Designing an antibody against a Paenibacillus helix-turn-helix protein

The target is a helix-turn-helix domain-containing protein from Paenibacillus, or possibly one domain of it: MQTDIGQPELQSLLLLMYRNFPDVVNIDQLCVMLGNISTKTAYKLLQAERIQHFKIGRIYKIPKIYIIEYLATVINGTSPSSFHTLPH

The starting antibody Fv, numbered sequentially along each chain, is: VH: EVKLVESGGGLVQPGGSRKLSCAASGFTFDDYSMAWVRQAPGKGPEWVAFIGYDGSAQYYADTVTGRFTISRENAKNTLYLEMSSLRSEDTAMYYCARKFGTSGVRGPLDYWGQGTSVTVSS VL: DVVMTQTPLSLPVSLGDQASISCRSSQSLLFFFGTQYLHWYLQKPGQSPKLLIYKASNRFSGVPDRFSGSGSGTDFTLKISRVEAEDLGVYFCSQSLYSSWTFGGGTKLEIK

This is the structural model for those sequences.
């Protein structure tokens, strides 16, 4: 059984921090959520397939839950290109 | 109708090279990340490589890293696998497969081609 | 790598029987928001695999509702409520949470 000490608390904290963002965000909102990163950096993250998303035409749509998953992975100290994220 | 057709397999000697192709039709190819998966006779499938929908991200299984290269030509609706330094353990049926769901590395493979056979024997 | 262990290796059935196939992963496949990155495929003789169930319990498009997936963490089950001739073949579980993605060795569903 997977036990990840602090995982439910981290998930809840990130949901609370981002409660005023919609459930699906655009590229500009993603930039703000990731600490005011550039749109160039945000596009690179999406193109690396590290944050799950979809497109409607040429417009990126990023579900908030996948942004939180990415942040939790980064906070727990794992590489974006490698799934070394064993829940703690 | 989603259709994936692999080609380019065959018999090759150890240390040899091979380039596999996968022709895609029935869907907007550049909306989908793609993968190569192989299956040795009598065994379960083994993931080989992944490529993002625009070709900018590529990921490989440890067993093939440095020897295989995944690529795509979205204008031609074609996925490729270049294989070099082939070994007997690379002998398998090679499948082209489409990633289901939102973009990202996590998720299943919803459509698979019929496969092309690669046999590495001395 | 995450090892996927399927039992039984062979499951002989009569048509109309209920069938149950087990898959165990060496690491938990439960991820944030309750998502479980465990998938089931059917490979009929002479064919490539076809997706049946994704994320533990979701039937893929066109898959009959006699197929159901369940389980959590490391232990997963695929059930077929009434086996039909078209259901015969080899069933594979797989995980897509960890790199590299891995598959089970298969369970052959065959006629008694």
């Amino acid at each position: 059984m997977q036990t990840d000490i602090g995982q439910p608390e981290l998930q809840s904290l990130l949901l609370l921090m981002y409660r005023n963002f919609p459930d699906v965000v655009n590229i500009d909102q993603l930039c703000v959520m990731l600490g005011n990163i550039s749109t160039k950096t945000a596009y690179k993250l999406l193109q690396a397939e590290r944050i799950q998303h979809f497109k409607i035409g040429r417009i990126y749509k990023i579900p908030k839950i996948y942004i939180i998953e990415y942040l939790a992975t980064v906070i727990n100290g794992t590489s974006p290109s490698s799934f070394h994220t064993l829940p703690h | 109708e989603v259709k994936l057709v692999e080609s380019g397999g065959g018999l090759v000697q150890p240390g040899g090279s091979r380039k596999l192709s996968c022709a895609a039709s029935g869907f907007t190819f550049d909306d989908y990340s793609m993968a190569w998966v192989r299956q040795a006779p009598g065994k379960g499938p083994e993931w080989v490589a992944f490529i993002g929908y625009d070709g900018s991200a590529q990921y490989y299984a440890d067993t093939v890293t440095g020897r295989f290269t995944i690529s795509r030509e979205n204008a031609k609706n074609t996925l490729y696998l270049e294989m070099s330094s082939l070994r007997s353990e690379d002998t398998a049926m090679y499948y082209c497969a489409r990633k289901f769901g939102t973009s990202g590395v996590r998720g299943p493979l919803d459509y698979w081609g019929q496969g092309t056979s690669v046999t590495v024997s001395s | 790598d995450v090892v996927m262990t399927q039992t039984p290796l062979s499951l002989p059935v009569s048509l109309g029987d209920q069938a149950s196939i087990s898959c165990r992963s060496s690491q938990s496949l439960l991820f944030f928001f309750g998502t479980q990155y465990l998938h089931w495929y059917l490979q009929k003789p002479g064919q490539s695999p076809k997706l049946l169930i994704y994320k533990a319990s979701n039937r893929f498009s066109g898959v009959p509702d006699r197929f159901s997936g369940s389980g959590s963490g490391t232990d997963f089950t695929l059930k077929i409520s009434r086996v039909e001739a078209e259901d015969l073949g080899v069933y594979f579980c797989s995980q897509s949470l960890y790199s590299s993605w891995t598959f089970g060795g298969g369970t052959k569903l065959e006629i008694k």

All structures and binding outcomes here are computed predictions, not laboratory measurements.

Problem. Heavy-chain S56 hydrogen-bonds to the backbone of target Q47. Would you expect S to Y at position 56 to loosen the binder's hold?

Solution. No, the predicted hold tightens. The tyrosine lies against target Q47, A48 and P87, and this broader contact probably outweighs the lost hydrogen bond. The mutant becomes the reference, the design against which the next substitutions are made and judged.

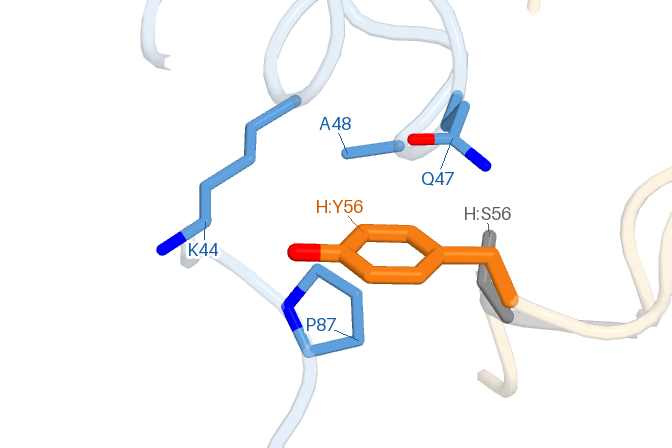
Heavy-chain S to Y at position 56 near target Q47, A48 and P87, with the old side chain gray, the new one orange and target residues blue. In every panel, a dashed line is a polar contact in that particular model; a bond that most other predictions lack is treated as absent in the text.

Problem. Heavy-chain Y56 now covers that patch, and heavy-chain T102 contacts target Q52 and Y66. Light-chain F31 touches target E69 and T73, while light-chain S100 has no lasting contact. With heavy-chain Y to S at position 56 and T to V at 102, plus light-chain F to H at 31 and S to P at 100, would the binder hold more firmly?

Solution. No, less firmly, the model predicts. The valine meets target Q52, F54 and Y66, the histidine hydrogen-bonds to target E69, and the proline makes no steady contact. Giving up the helpful tyrosine plausibly explains part of the decline.

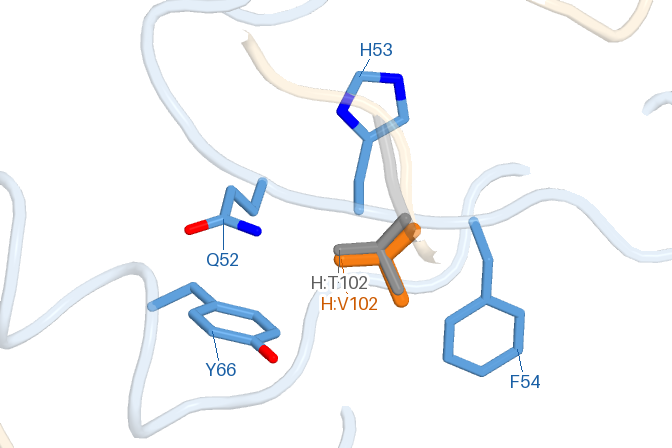
Heavy-chain T to V at position 102 near target Q52, F54 and Y66.

Problem. Heavy-chain G104 bonds through its backbone to target E49. Light-chain F33 bonds likewise to target Q11 and nestles against L15, I65, I68 and E69. Can heavy-chain G to D at position 104, with light-chain F to G at 33, be regarded as beneficial?

Solution. No, the pair is predicted to be severely detrimental, and no reliable complex emerges. Either could be responsible: aspartate may repel target E49, and glycine cannot cover a hydrophobic patch.

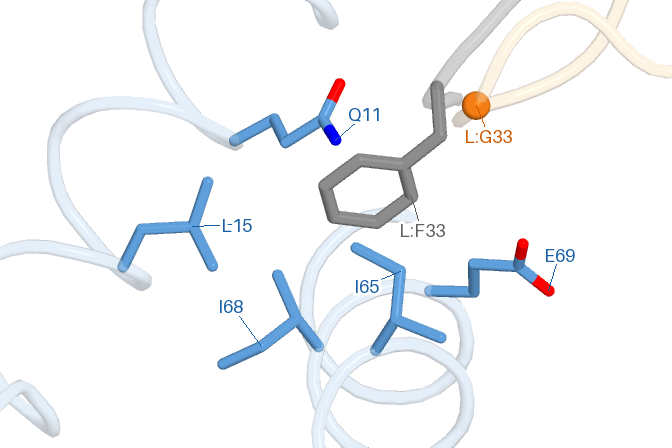
Light-chain F to G at position 33 near target L15, I65 and I68.

Problem. Heavy-chain S103 rests against target H53, and their backbones share a hydrogen bond. In which direction does S to E at position 103 push binding?

Solution. Downward, in the prediction. The glutamate only grazes target Q52 and Y66, and neighboring hydrogen bonds to target Q52 and E49 disappear. A longer, charged side chain seems to unsettle this loop.

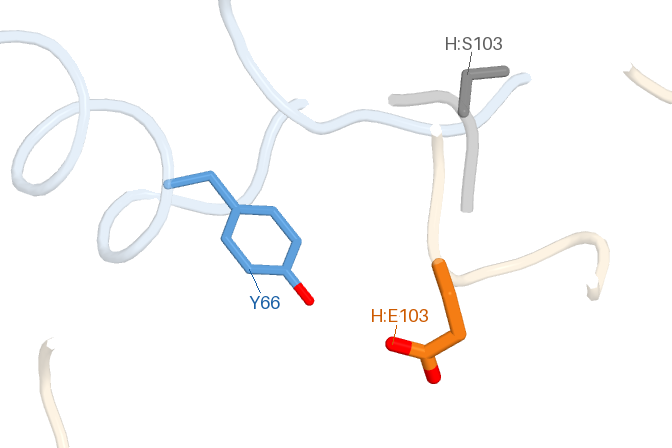
Heavy-chain S to E at position 103 near target Y66, with the old binder laid onto the new pose.

Problem. Heavy-chain Y56 still leans on target Q47, A48 and P87. Weaker or stronger: the binder with Y to D at position 56?

Solution. Weaker, as modelled, with no dependable placement on the target. A short, charged side chain is presumably a poor cover for alanine and proline.

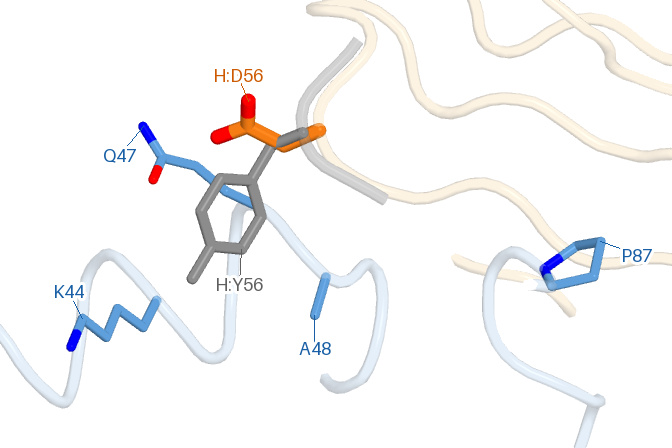
Heavy-chain Y to D at position 56 near target Q47, A48 and P87.

Problem. Heavy-chain S33 hydrogen-bonds to target E49, heavy-chain Y53 contacts target E49, H53 and K55, and heavy-chain V105 contacts target E49 and F83. Light-chain Q36 has no stable partner. Would you expect heavy-chain S to R at position 33, Y to F at 53 and V to L at 105, plus light-chain Q to N at 36, to loosen the hold?

Solution. No, the computed hold tightens, and the binder shifts on the target. The arginine forms a salt bridge with target E49 and hydrogen bonds with H53. The phenylalanine lies along target H53, F54 and K55, the leucine's backbone bonds to target Q52, and heavy-chain R106 gains a salt bridge to target E69. Charge pairing is a likely contributor, though no substitution is isolated here. All four enter the reference.

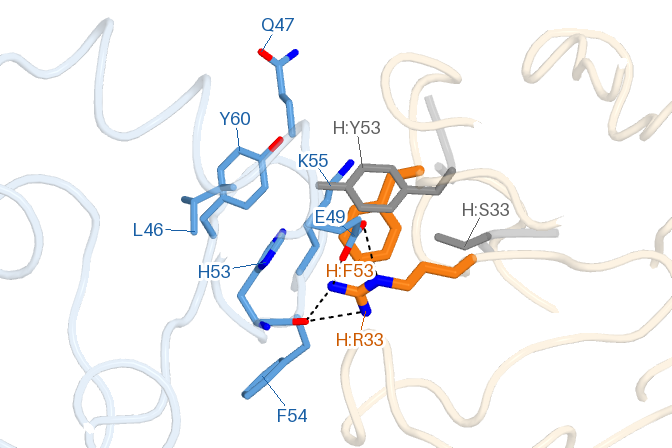
Heavy-chain Y to F at position 53 and S to R at 33 near target E49, H53, F54 and K55.

Problem. Heavy-chain F50 touches target E49, heavy-chain D54 and Y56 both meet target Q47, and heavy-chain R106 engages target Q52, E69 and S81. With heavy-chain F to Y at position 50, D to N at 54, Y to W at 56 and R to L at 106, would the binder hold more firmly?

Solution. No, far less firmly by prediction, and the model cannot place it with confidence. Leucine cannot form the salt bridge, but with four substitutions the cause stays open.

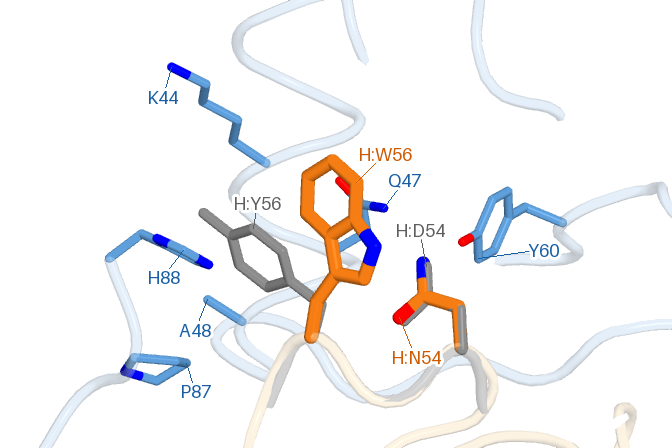
Heavy-chain Y to W at position 56 and D to N at 54 near target Q47, A48 and P87, with the mutant laid onto the earlier pose.

Problem. Heavy-chain D54 hydrogen-bonds to target Q47, and heavy-chain G101 brushes target F54. Light-chain F33 covers target Q11, L15, I65 and I68, and light-chain S99 contacts target S82 and F83. Are heavy-chain D to L at position 54 and G to Y at 101, with light-chain F to L at 33 and S to G at 99, beneficial?

Solution. No, the predicted harm is large. The tyrosine reaches target F54 and K55, and the glycine bonds to the backbone of target S81 and S82. However, heavy-chain L54 loses its partner and light-chain L33 keeps only target I65. Those losses probably dominate.

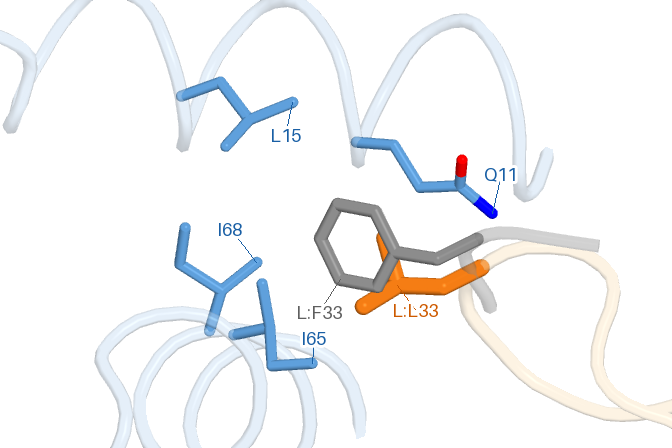
Light-chain F to L at position 33 near target Q11, L15, I65 and I68.

Problem. Heavy-chain Y59 hydrogen-bonds to the backbone of target A48 and touches E49, F83 and T85. Heavy-chain R106 pairs with target E69. In which direction do heavy-chain Y to M at position 59 and R to N at 106 push binding?

Solution. Steeply downward, according to the model. Both new side chains merely skim the target. Neutral asparagine cannot replace the salt bridge, which may matter, although the two effects are not separated.

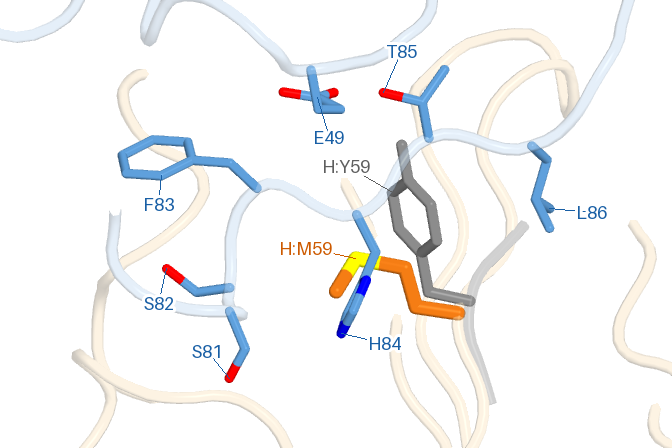
Heavy-chain Y to M at position 59 near target F83, H84 and L86.

Problem. Heavy-chain R33 grips target E49 and H53. Weaker or stronger: the binder with R to G at position 33?

Solution. Much weaker in the prediction. Glycine makes no lasting contact, the binder shifts, and heavy-chain L105 and R106 lose their backbone bonds to target Q52. This lone substitution suggests that the arginine anchors the surrounding interface.

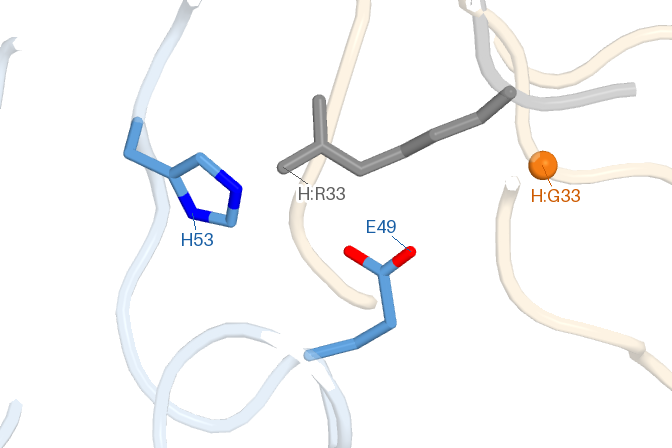
Heavy-chain R to G at position 33 near target E49 and H53.

Problem. Heavy-chain F50 sits against target E49, while heavy-chain R106 bonds to target Q52, E69 and S81. Would you expect heavy-chain F to N at position 50 and R to H at 106 to loosen the hold?

Solution. Yes, the modelled hold loosens. The asparagine finds no steady partner, and the histidine touches target Q52 and F83 without a salt bridge. Being shorter and mostly uncharged, it is probably a poor stand-in for arginine.

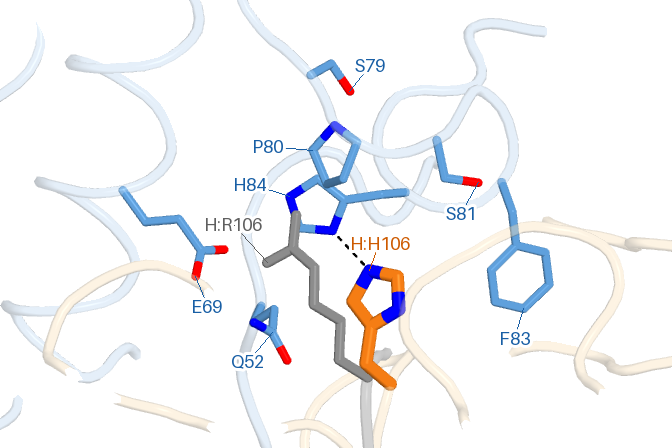
Heavy-chain R to H at position 106 near target Q52, E69 and F83.

Problem. On the heavy chain, R33 holds target E49 and H53, F53 lines target H53 to K55, Y56 covers target Q47, A48 and P87, and Q58 grazes target T85 and P87. With R to N at position 33, F to Y at 53, Y to S at 56 and Q to K at 58, would the binder hold more firmly?

Solution. No, its computed hold is far weaker, and it shifts position. The asparagine offers target E49 only a hydrogen bond, the tyrosine misses target F54, and the serine and lysine contribute almost no contact. Removing two useful side chains, R33 and Y56, likely explains much of this.

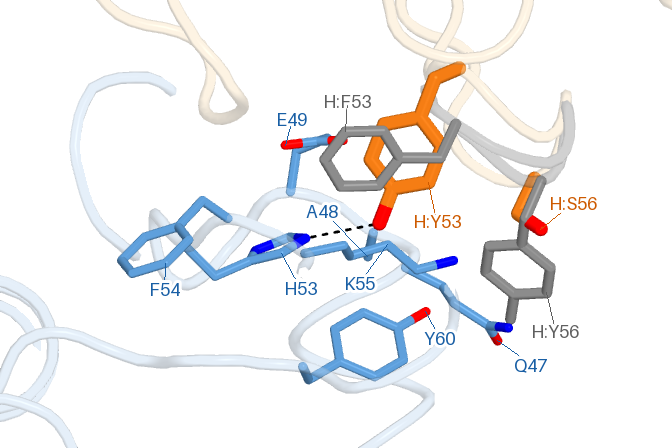
Heavy-chain F to Y at position 53 and Y to S at 56 near target Q47, H53, F54 and K55.

Problem. Heavy-chain T102 now only brushes target F54, and light-chain T35 has no steady contact. Is heavy-chain T to V at position 102, with light-chain T to I at 35, beneficial?

Solution. Yes, it is predicted to be beneficial. The valine settles against target F54, the isoleucine lightly touches target I65 and Y66, and heavy-chain D30 and D31 engage target R58. Nonpolar side chains plausibly suit these surfaces, but this valine also appeared in an earlier, poorer mutant, so it cannot take sole credit. Both substitutions join the reference.

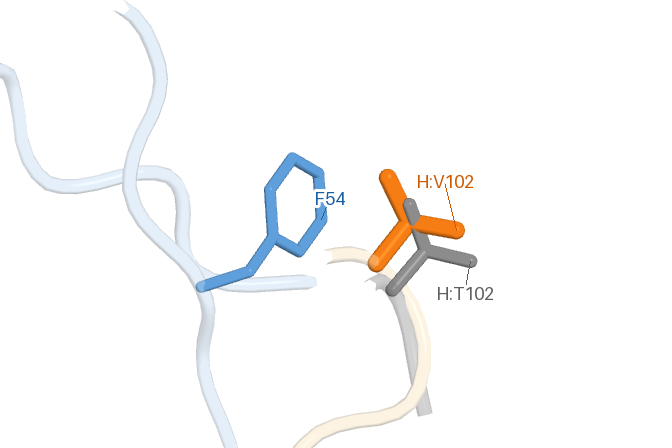
Heavy-chain T to V at position 102 beside target F54.

Problem. Heavy-chain Y59 bonds to the backbone of target A48 and touches F83, while light-chain K55 hydrogen-bonds to target Y66. In which direction do heavy-chain Y to V at position 59 and light-chain K to T at 55 push binding?

Solution. Nowhere; predicted binding stays about level. The valine keeps contact with target F83, and both hydrogen bonds vanish, so they appear dispensable here. The reference is unchanged.

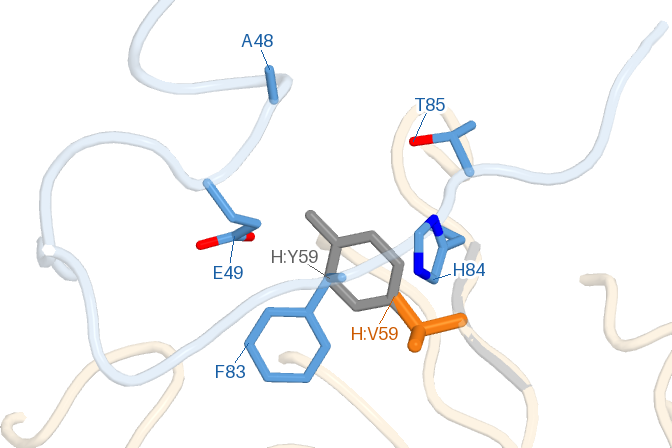
Heavy-chain Y to V at position 59 near target A48 and F83.

Problem. Heavy-chain D31 contacts target K55, G57 and R58, heavy-chain R33 holds target E49 and H53, and heavy-chain Y56 covers target Q47 and A48. Light-chain F31 touches target E69 and P80. Weaker or stronger: the binder with heavy-chain D to A at position 31, R to S at 33 and Y to W at 56, plus light-chain F to Y at 31?

Solution. Far weaker by prediction, with no trustworthy arrangement of the complex. Losing the arginine is the likeliest cause, though the other substitutions may contribute.

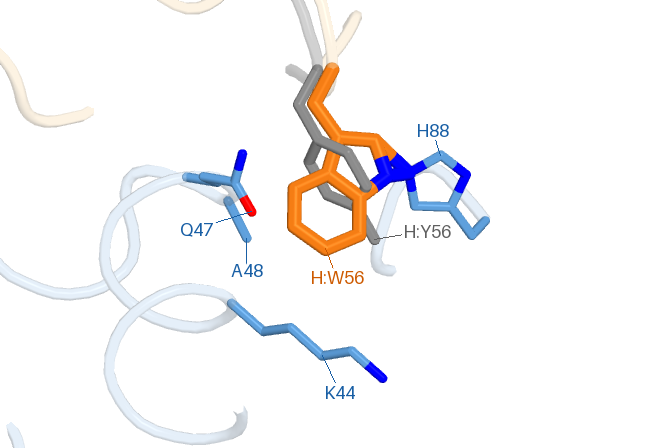
Heavy-chain Y to W at position 56 near target Q47 and A48.

Problem. Heavy-chain F53 lines target H53, F54 and K55, and heavy-chain L105 touches target E49. Would you expect heavy-chain F to Y at position 53 and L to W at 105 to loosen the hold?

Solution. Yes, the model has it loosening. The tyrosine bonds to target H53 but leaves F54, the tryptophan reaches target Q52, S81 and F83, and heavy-chain D30 loses its salt bridge to target R58. The added bulk may pull that edge of the interface away.

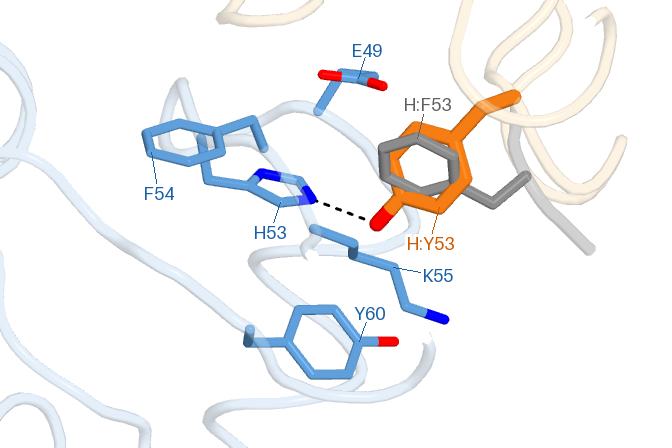
Heavy-chain F to Y at position 53 near target H53, F54 and K55.

The best design is therefore the last reference, predicted to bind far better than the start, with moderate confidence in its interface. It carries heavy-chain R33, F53, Y56, V102 and L105, and light-chain I35 and N36.

Its sequence is: VH: EVKLVESGGGLVQPGGSRKLSCAASGFTFDDYRMAWVRQAPGKGPEWVAFIGFDGYAQYYADTVTGRFTISRENAKNTLYLEMSSLRSEDTAMYYCARKFGVSGLRGPLDYWGQGTSVTVSS VL: DVVMTQTPLSLPVSLGDQASISCRSSQSLLFFFGINYLHWYLQKPGQSPKLLIYKASNRFSGVPDRFSGSGSGTDFTLKISRVEAEDLGVYFCSQSLYSSWTFGGGTKLEIK

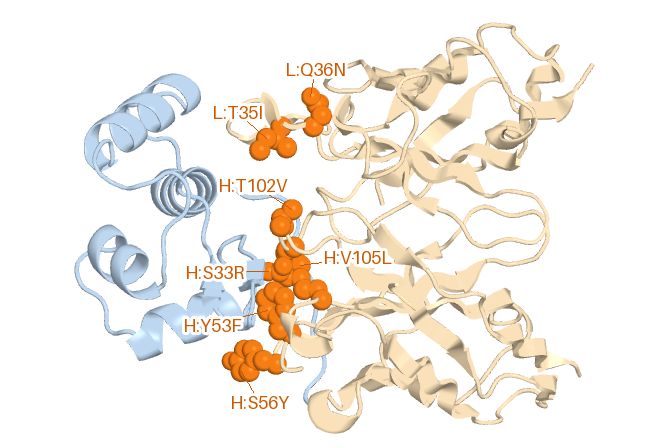
The final complex, with the target pale blue, the binder pale orange and side chains that differ from the start as orange spheres.

What does this target want? The predictions most clearly favor arginine at heavy-chain 33, facing target E49 and H53, and tyrosine at heavy-chain 56, covering target Q47 and A48. On evidence from combined substitutions, they also favor arginine at heavy-chain 106 for target E69, phenylalanine at light-chain 33 for the hydrophobic patch of target L15, I65 and I68, and nonpolar residues at heavy-chain 53 and 102 around target F54. Aspartates at heavy-chain 30 and 31 complement target R58 in the model. The predictions disfavor replacing either arginine, shrinking those aromatic side chains, and placing acidic residues at heavy-chain 56 or 103.